Researcher: The target is a metal-binding protein from the Terrabacteria group, possibly a single domain of it: MDLQTLIKDAKERFGFEEAGALNVEALEFLPEVRQMCAADRCRSFNRNWSCPPGCGTLEEISERVKPYTRGILVQSIGQLEDEFDVETMMETEHTQKARFAQLVEYVRSKEPDCIPMAAGACQVCKKCTYPDEPCRFPEKSIPSMEAYGLFVSKVCIQSGMKYNYGKNTIAYSSCILLK

The starting design is a 73-residue minibinder: MKYRLVELGNDNFDLIIFDDKGNPSPQPYHIVDESPKKYLKGPDSVEVDEETAKELIELAKSQPEGGVVPLFQ

Where do they meet?

Modeller: Binder strands lie against target Phe151, Ser153, Lys154 and Ile157, while the binder's C-terminal loop runs past target Lys162 to Asn164 and reaches Met36 and Glu146. Every structure and binding effect here is computed, not measured. Each mutant is compared with the reference, the best design so far.

Researcher: What about phenylalanine in place of binder Leu8, with proline in place of Leu71? Leu8 rests on target Phe151, Ser153, Lys154 and Ile157, its backbone hydrogen-bonded to Gln158. Leu71 touches target Met36.

Modeller: The calculation strongly disfavors this mutant and finds no reliable placement for it. The ring may crowd Leu8's site, or proline may distort the loop.

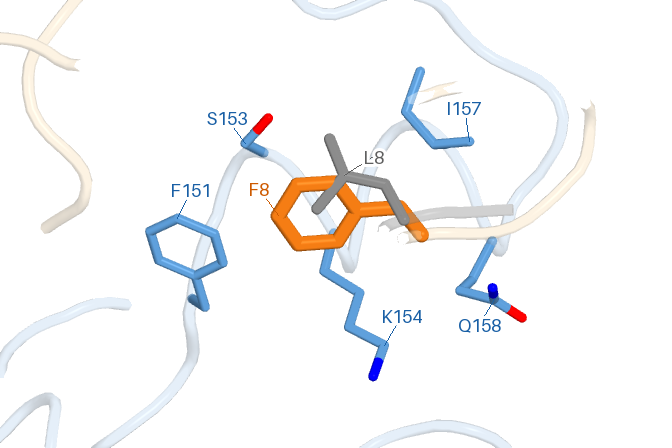
Phenylalanine at binder position 8, overlaid on the reference pose near target Phe151 and Ile157; old side chains are gray, new ones orange and target residues blue. These views use one predicted model apiece and draw its polar contacts as dashes; the description keeps to bonds found in a majority of the models.

Researcher: Suppose we put isoleucine in place of Leu8, proline in place of Glu65 and leucine in place of Phe72. Glu65 forms a salt bridge with target Lys162 and a backbone hydrogen bond to Asn164. Phe72 contacts target Val33, Met36, Cys37 and Glu146.

Modeller: That is heavily disfavored, and the binding mode becomes uncertain. Proline lacks both the charge and the backbone NH of glutamate, a plausible cost, though the other swaps could matter too.

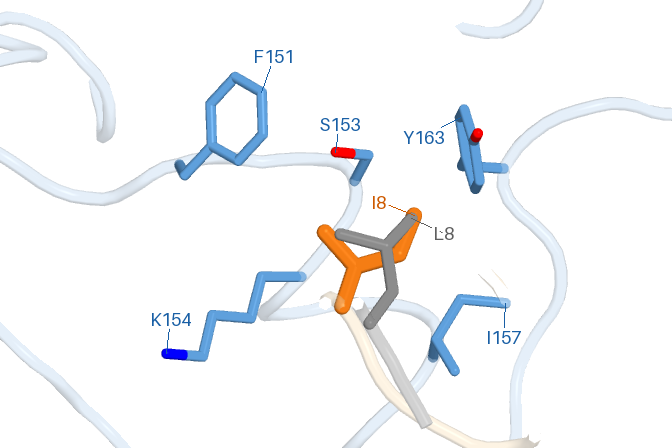
Isoleucine at binder position 8, with target Phe151, Ile157 and Tyr163.

Researcher: And leucine in place of Val6, tyrosine in place of Asn12 and arginine in place of Val69? Respectively, the old residues graze target Phe151, lean on Ile157, and sit against Tyr163 and Asn164.

Modeller: The mutant is disfavored by a wide margin, with no dependable pose. All three side chains grow, so crowding is one possibility.

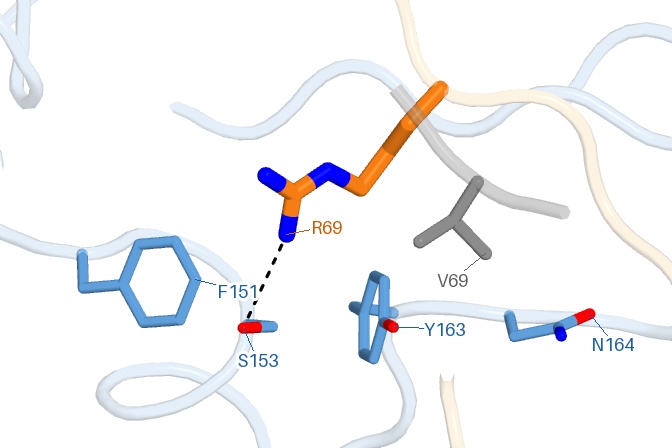
Arginine at binder position 69, with target Tyr163 and Asn164.

Researcher: Take tyrosine in place of Asp14, glutamine in place of Pro24 and alanine in place of Gln73. Asp14 touches target Phe151 and hydrogen-bonds to Ser153, and Pro24 meets Met36. Gln73 nestles among target Ala119, Glu146, Tyr172 and Ser173, hydrogen-bonding to Glu146 and the Ser173 backbone.

Modeller: The calculation strongly disfavors it and cannot settle on a complex. Alanine has no side-chain amide to hydrogen-bond, and tyrosine is much bulkier than aspartate, so either polar anchor may suffer.

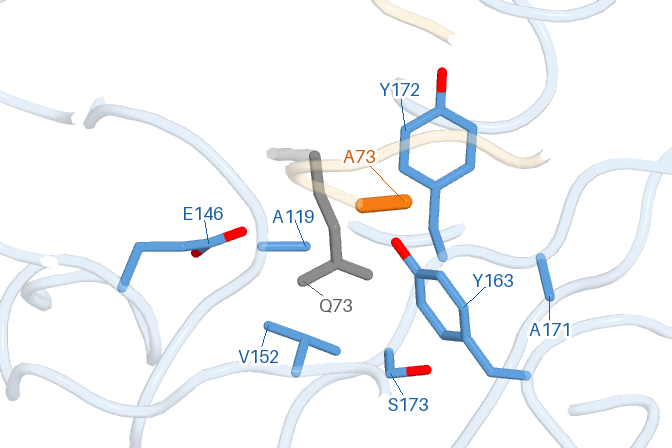
Alanine at binder position 73, with target Glu146, Tyr172 and Ser173.

Researcher: How about phenylalanine in place of Asn12, methionine in place of Ile16 and glutamate in place of Pro24? The old residues touch target Ile157, Phe151 and Met36, in that order.

Modeller: Sharply disfavored, without a trustworthy pose. Both large, greasy rings at position 12 have now fared badly, but always alongside other swaps, so the cause stays open.

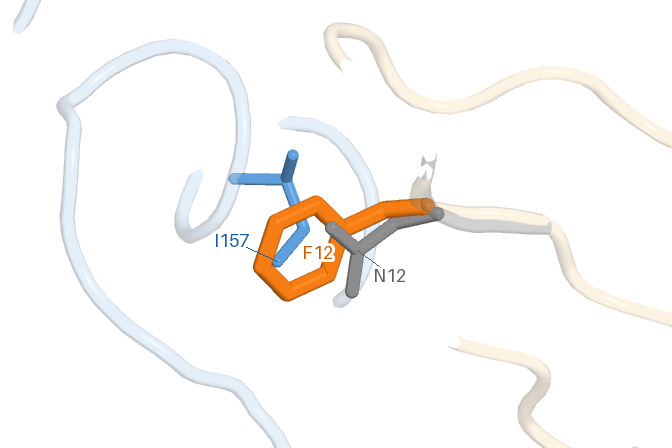
Phenylalanine at binder position 12, overlaid on the reference pose beside target Ile157.

Researcher: What of tyrosine in place of Gly9, which skims target Ile157 and Gln158, and serine in place of Glu65, the partner of target Lys162?

Modeller: This pair is greatly disfavored, and its placement is unresolved. Serine cannot form the salt bridge, and a ring may not fit where there was no side chain.

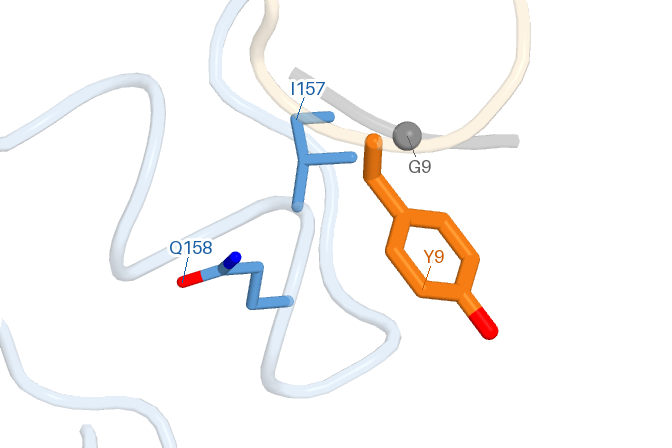
Tyrosine at binder position 9, with target Ile157 and Gln158.

Researcher: Consider tyrosine in place of His30, which rests on target Ile157, and leucine in place of Gln73, which bonds to target Glu146 and Ser173.

Modeller: The calculation weighs heavily against it and offers no convincing pose. Leucine is near glutamine in size but nonpolar, which hints that filling this spot is not enough. The tyrosine may share the blame.

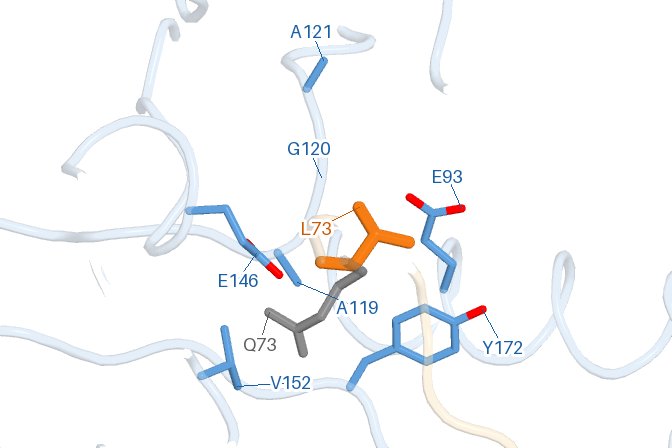
Leucine at binder position 73, with target Ala119, Glu146, Val152 and Tyr172.

Researcher: What happens with proline in place of Val6, arginine in place of Glu7 and lysine in place of Leu8? Val6 and Glu7 only brush target Phe151 and Lys154, while Leu8 lies against both.

Modeller: The mutant is strongly disfavored, with no clear docking position. Proline tends to disrupt strands, and the new positive charges could be repelled by target Lys154.

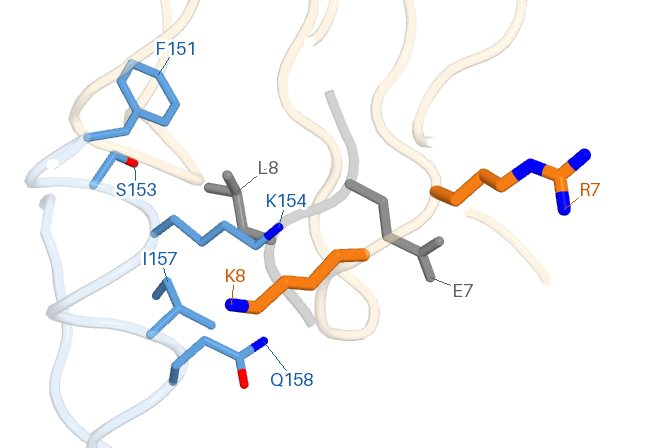
Lysine at binder position 8 and arginine at 7, overlaid on the reference pose near target Phe151 and Lys154.

Researcher: Now isoleucine in place of Asp44, aspartate in place of Glu65 and phenylalanine in place of Leu71. Asp44 pairs with target Lys154 but sits near the like charge of Glu28. Glu65 pairs with target Lys162, and Leu71 touches Met36.

Modeller: Disfavored by a large margin, with the pose in doubt. Any relief from target Glu28 costs a salt bridge, and the shorter aspartate may not reach Lys162.

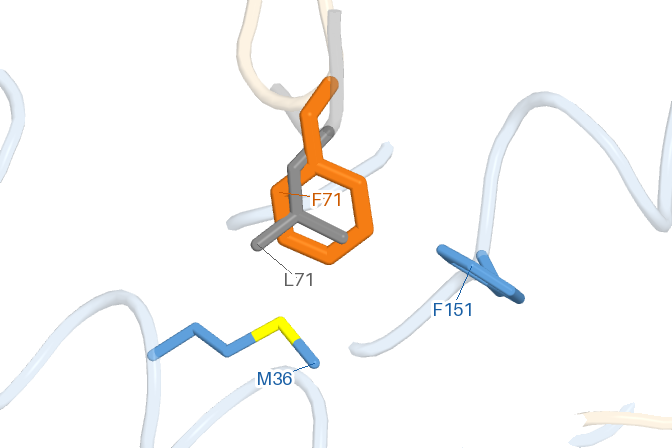
Phenylalanine at binder position 71, with target Met36 and Phe151.

Researcher: And glutamate in place of Leu8, phenylalanine in place of His30 and aspartate in place of Glu65? Leu8 and His30 both touch target Ile157, and Glu65 engages Lys162.

Modeller: The calculation strongly disfavors these swaps and yields no credible complex. Burying a charge against target Phe151 and Ile157 could be costly, although that effect is not isolated.

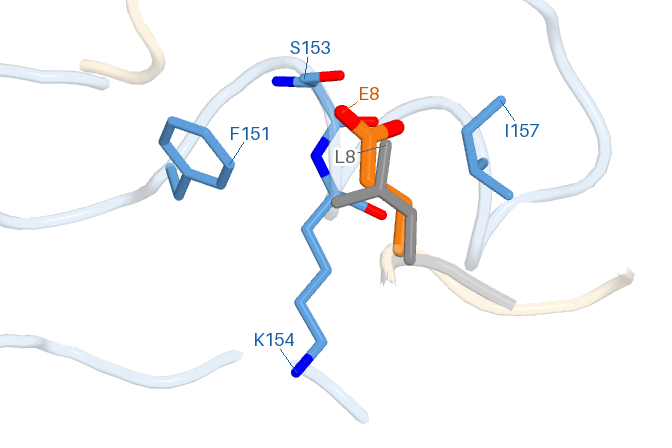
Glutamate at binder position 8, overlaid on the reference pose near target Phe151, Lys154 and Ile157.

Researcher: What about histidine in place of Asn12, asparagine in place of Gln27 and isoleucine in place of Phe72? Asn12 touches target Ile157, Gln27 has no lasting target contact, and Phe72 spans target Val33, Met36, Cys37 and Glu146.

Modeller: This mutant is favored by the calculation and becomes the reference, carrying all three swaps forward. His12 keeps target Ile157, Asn27 stays clear, and Ile72 retains only Met36 and Glu146. Binder Pro70 gains target Ile170, and Gln73 trades Ala119 for Val152, while Ile16 and Pro24 lose their packing on Phe151 and Met36. The loop may be seated better, but no single swap can be credited.

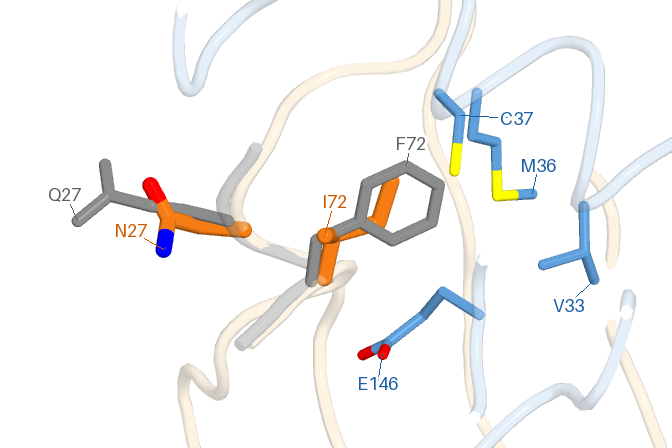
Isoleucine at binder position 72 and asparagine at 27, with target Val33, Met36, Cys37 and Glu146.

Researcher: From there, take leucine in place of Asp14, phenylalanine in place of Pro24 and phenylalanine in place of Ile72. Asp14 hydrogen-bonds to target Ser153, the Pro24 backbone now bonds to Arg41, and Ile72 touches Met36 and Glu146.

Modeller: That is heavily disfavored. Leu14 still touches target Phe151 but loses the Ser153 bond. Phe24 spreads over target Met36, Ala39 and Arg41, and Phe72 regains Cys37. Meanwhile binder His30 leaves target Ile157, Glu65 stops packing on Lys162, and Gly66 loses its bond to Asn164. The added packing apparently cannot offset these losses.

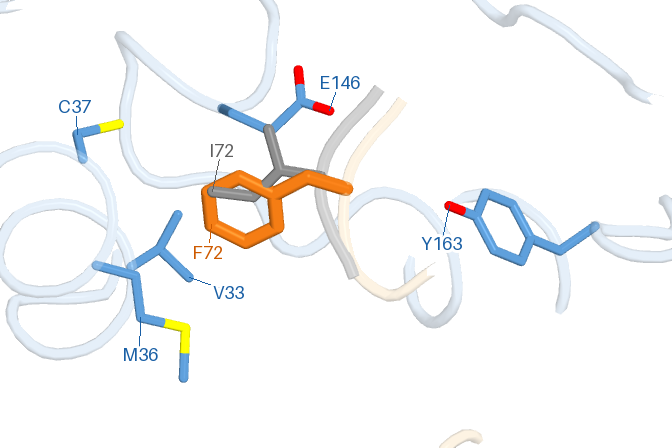
Phenylalanine at binder position 72, with target Met36, Cys37 and Glu146.

Researcher: How about asparagine in place of Pro26, tyrosine in place of Gly66 and leucine in place of Ile72? Pro26 grazes target Arg41, the Gly66 backbone bonds to Asn164, and Ile72 meets Met36 and Glu146.

Modeller: The calculation strongly disfavors it. Asn26 and Leu72 keep their predecessors' contacts, but Tyr66 loses the bond and merely brushes target Lys167. Binder Glu65 loses its salt bridge, and His30 slips off target Ile157. Glycine may allow a loop shape that tyrosine resists.

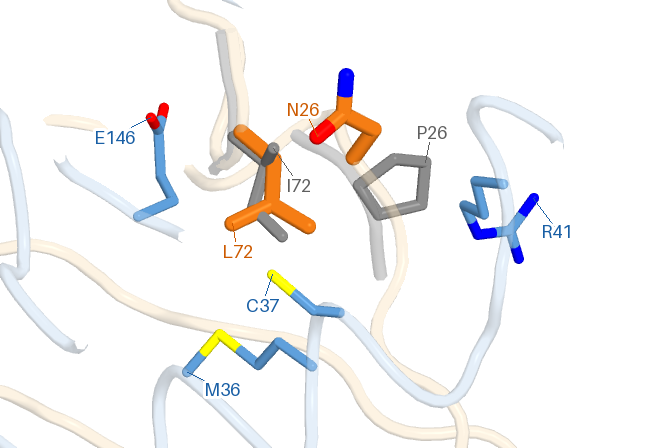
Leucine at binder position 72 and asparagine at 26, with target Met36, Arg41 and Glu146.

Researcher: And phenylalanine in place of Pro24, whose backbone bonds to target Arg41, with glutamate in place of Pro64, which skims target Gly166 and Lys167?

Modeller: The pair is disfavored by a wide margin. Phe24 keeps the bond and packs against target Met36, Ala39 and Arg41, while Glu64 finds no stable partner. Binder Leu8 loses its bond to target Gln158, and His30 and Glu65 stop packing on Ile157 and Lys162. Gains at one edge may shift the binder away from contacts elsewhere.

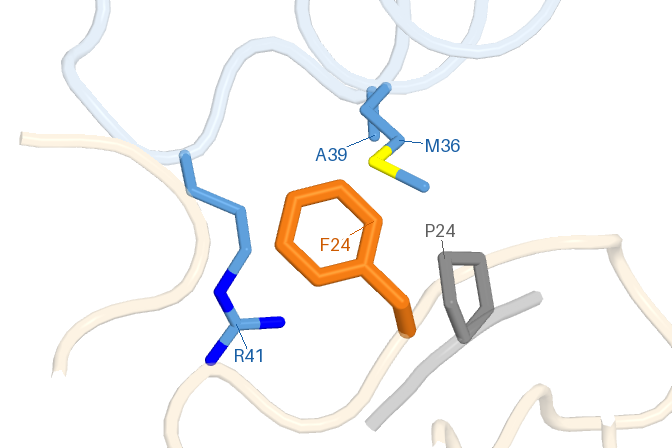
Phenylalanine at binder position 24, with target Met36, Ala39 and Arg41.

Researcher: Suppose we put glutamate in place of Leu8 and tyrosine in place of Asp44. Both old residues contact target Lys154, Leu8 by packing and Asp44 through a salt bridge.

Modeller: Greatly disfavored, with no reliable pose. Glutamate might pair with that lysine, but evidently does not make up for removing the leucine and aspartate together.

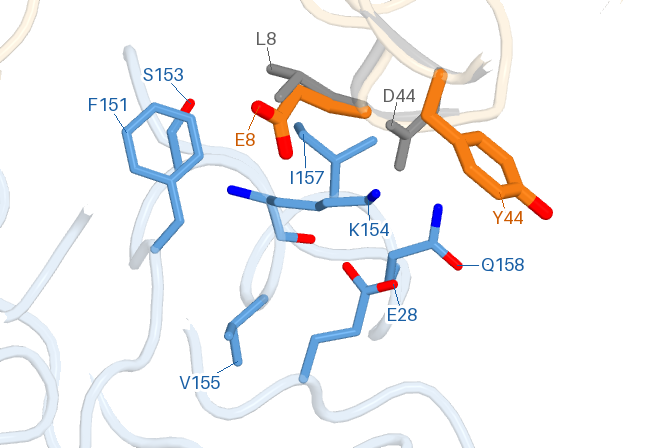
Glutamate at binder position 8 and tyrosine at 44, overlaid on the reference pose near target Glu28, Phe151 and Lys154.

Researcher: What of proline in place of Glu34, in a binder helix, and lysine in place of Gln63, in a loop? Neither old residue holds a steady target contact.

Modeller: The calculation favors this mutant, so both swaps join the reference. The new residues also stay off the target, though binder Asn10 gains a hydrogen bond to the backbone of target Ile157. The effect is presumably indirect, and the contacts do not explain it.

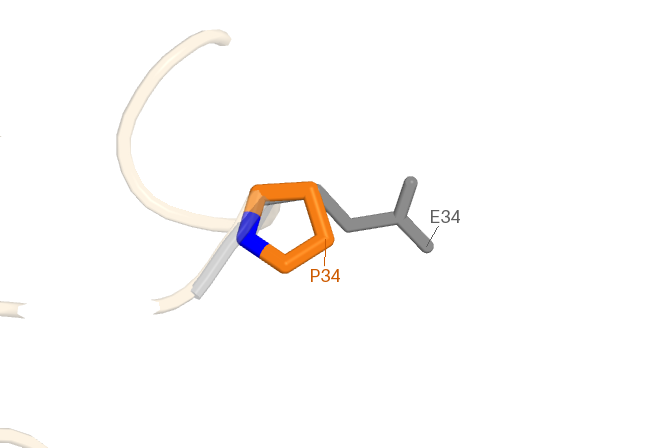
Proline at binder position 34, with no target residue close enough to draw.

Researcher: Which design is best overall, and what does this target want?

Modeller: That reference, with His12, Asn27, Pro34, Lys63 and Ile72, is favored over the start and has a confidently predicted interface: MKYRLVELGNDHFDLIIFDDKGNPSPNPYHIVDPSPKKYLKGPDSVEVDEETAKELIELAKSKPEGGVVPLIQ

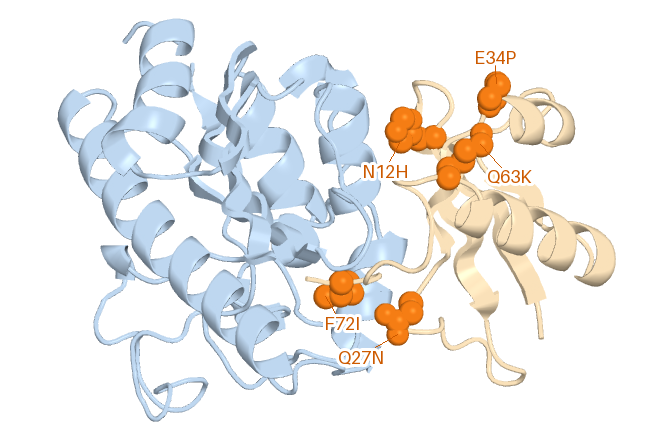
The final complex, with the target pale blue, the binder pale orange and side chains that differ from the start as orange spheres.

The predictions favor leucine at binder position 8 against target Phe151 and Ile157, with His12 and His30 also on Ile157. They favor Asp14 bonding to target Ser153, and acidic Asp44 and Glu65 opposite Lys154 and Lys162. In the binder's C-terminal loop, they favor Gly66, Val69 and Pro70 along target Tyr163 and Asn164, aliphatic Leu71 and Ile72 on Met36, and the Gln73 amide bonding to Glu146 and Ser173.

They disfavor mutants that put charge at binder position 8, strip those polar anchors, or add large rings at 12, 24 or 66. Because every mutant combines swaps, these preferences are inferences rather than isolated effects.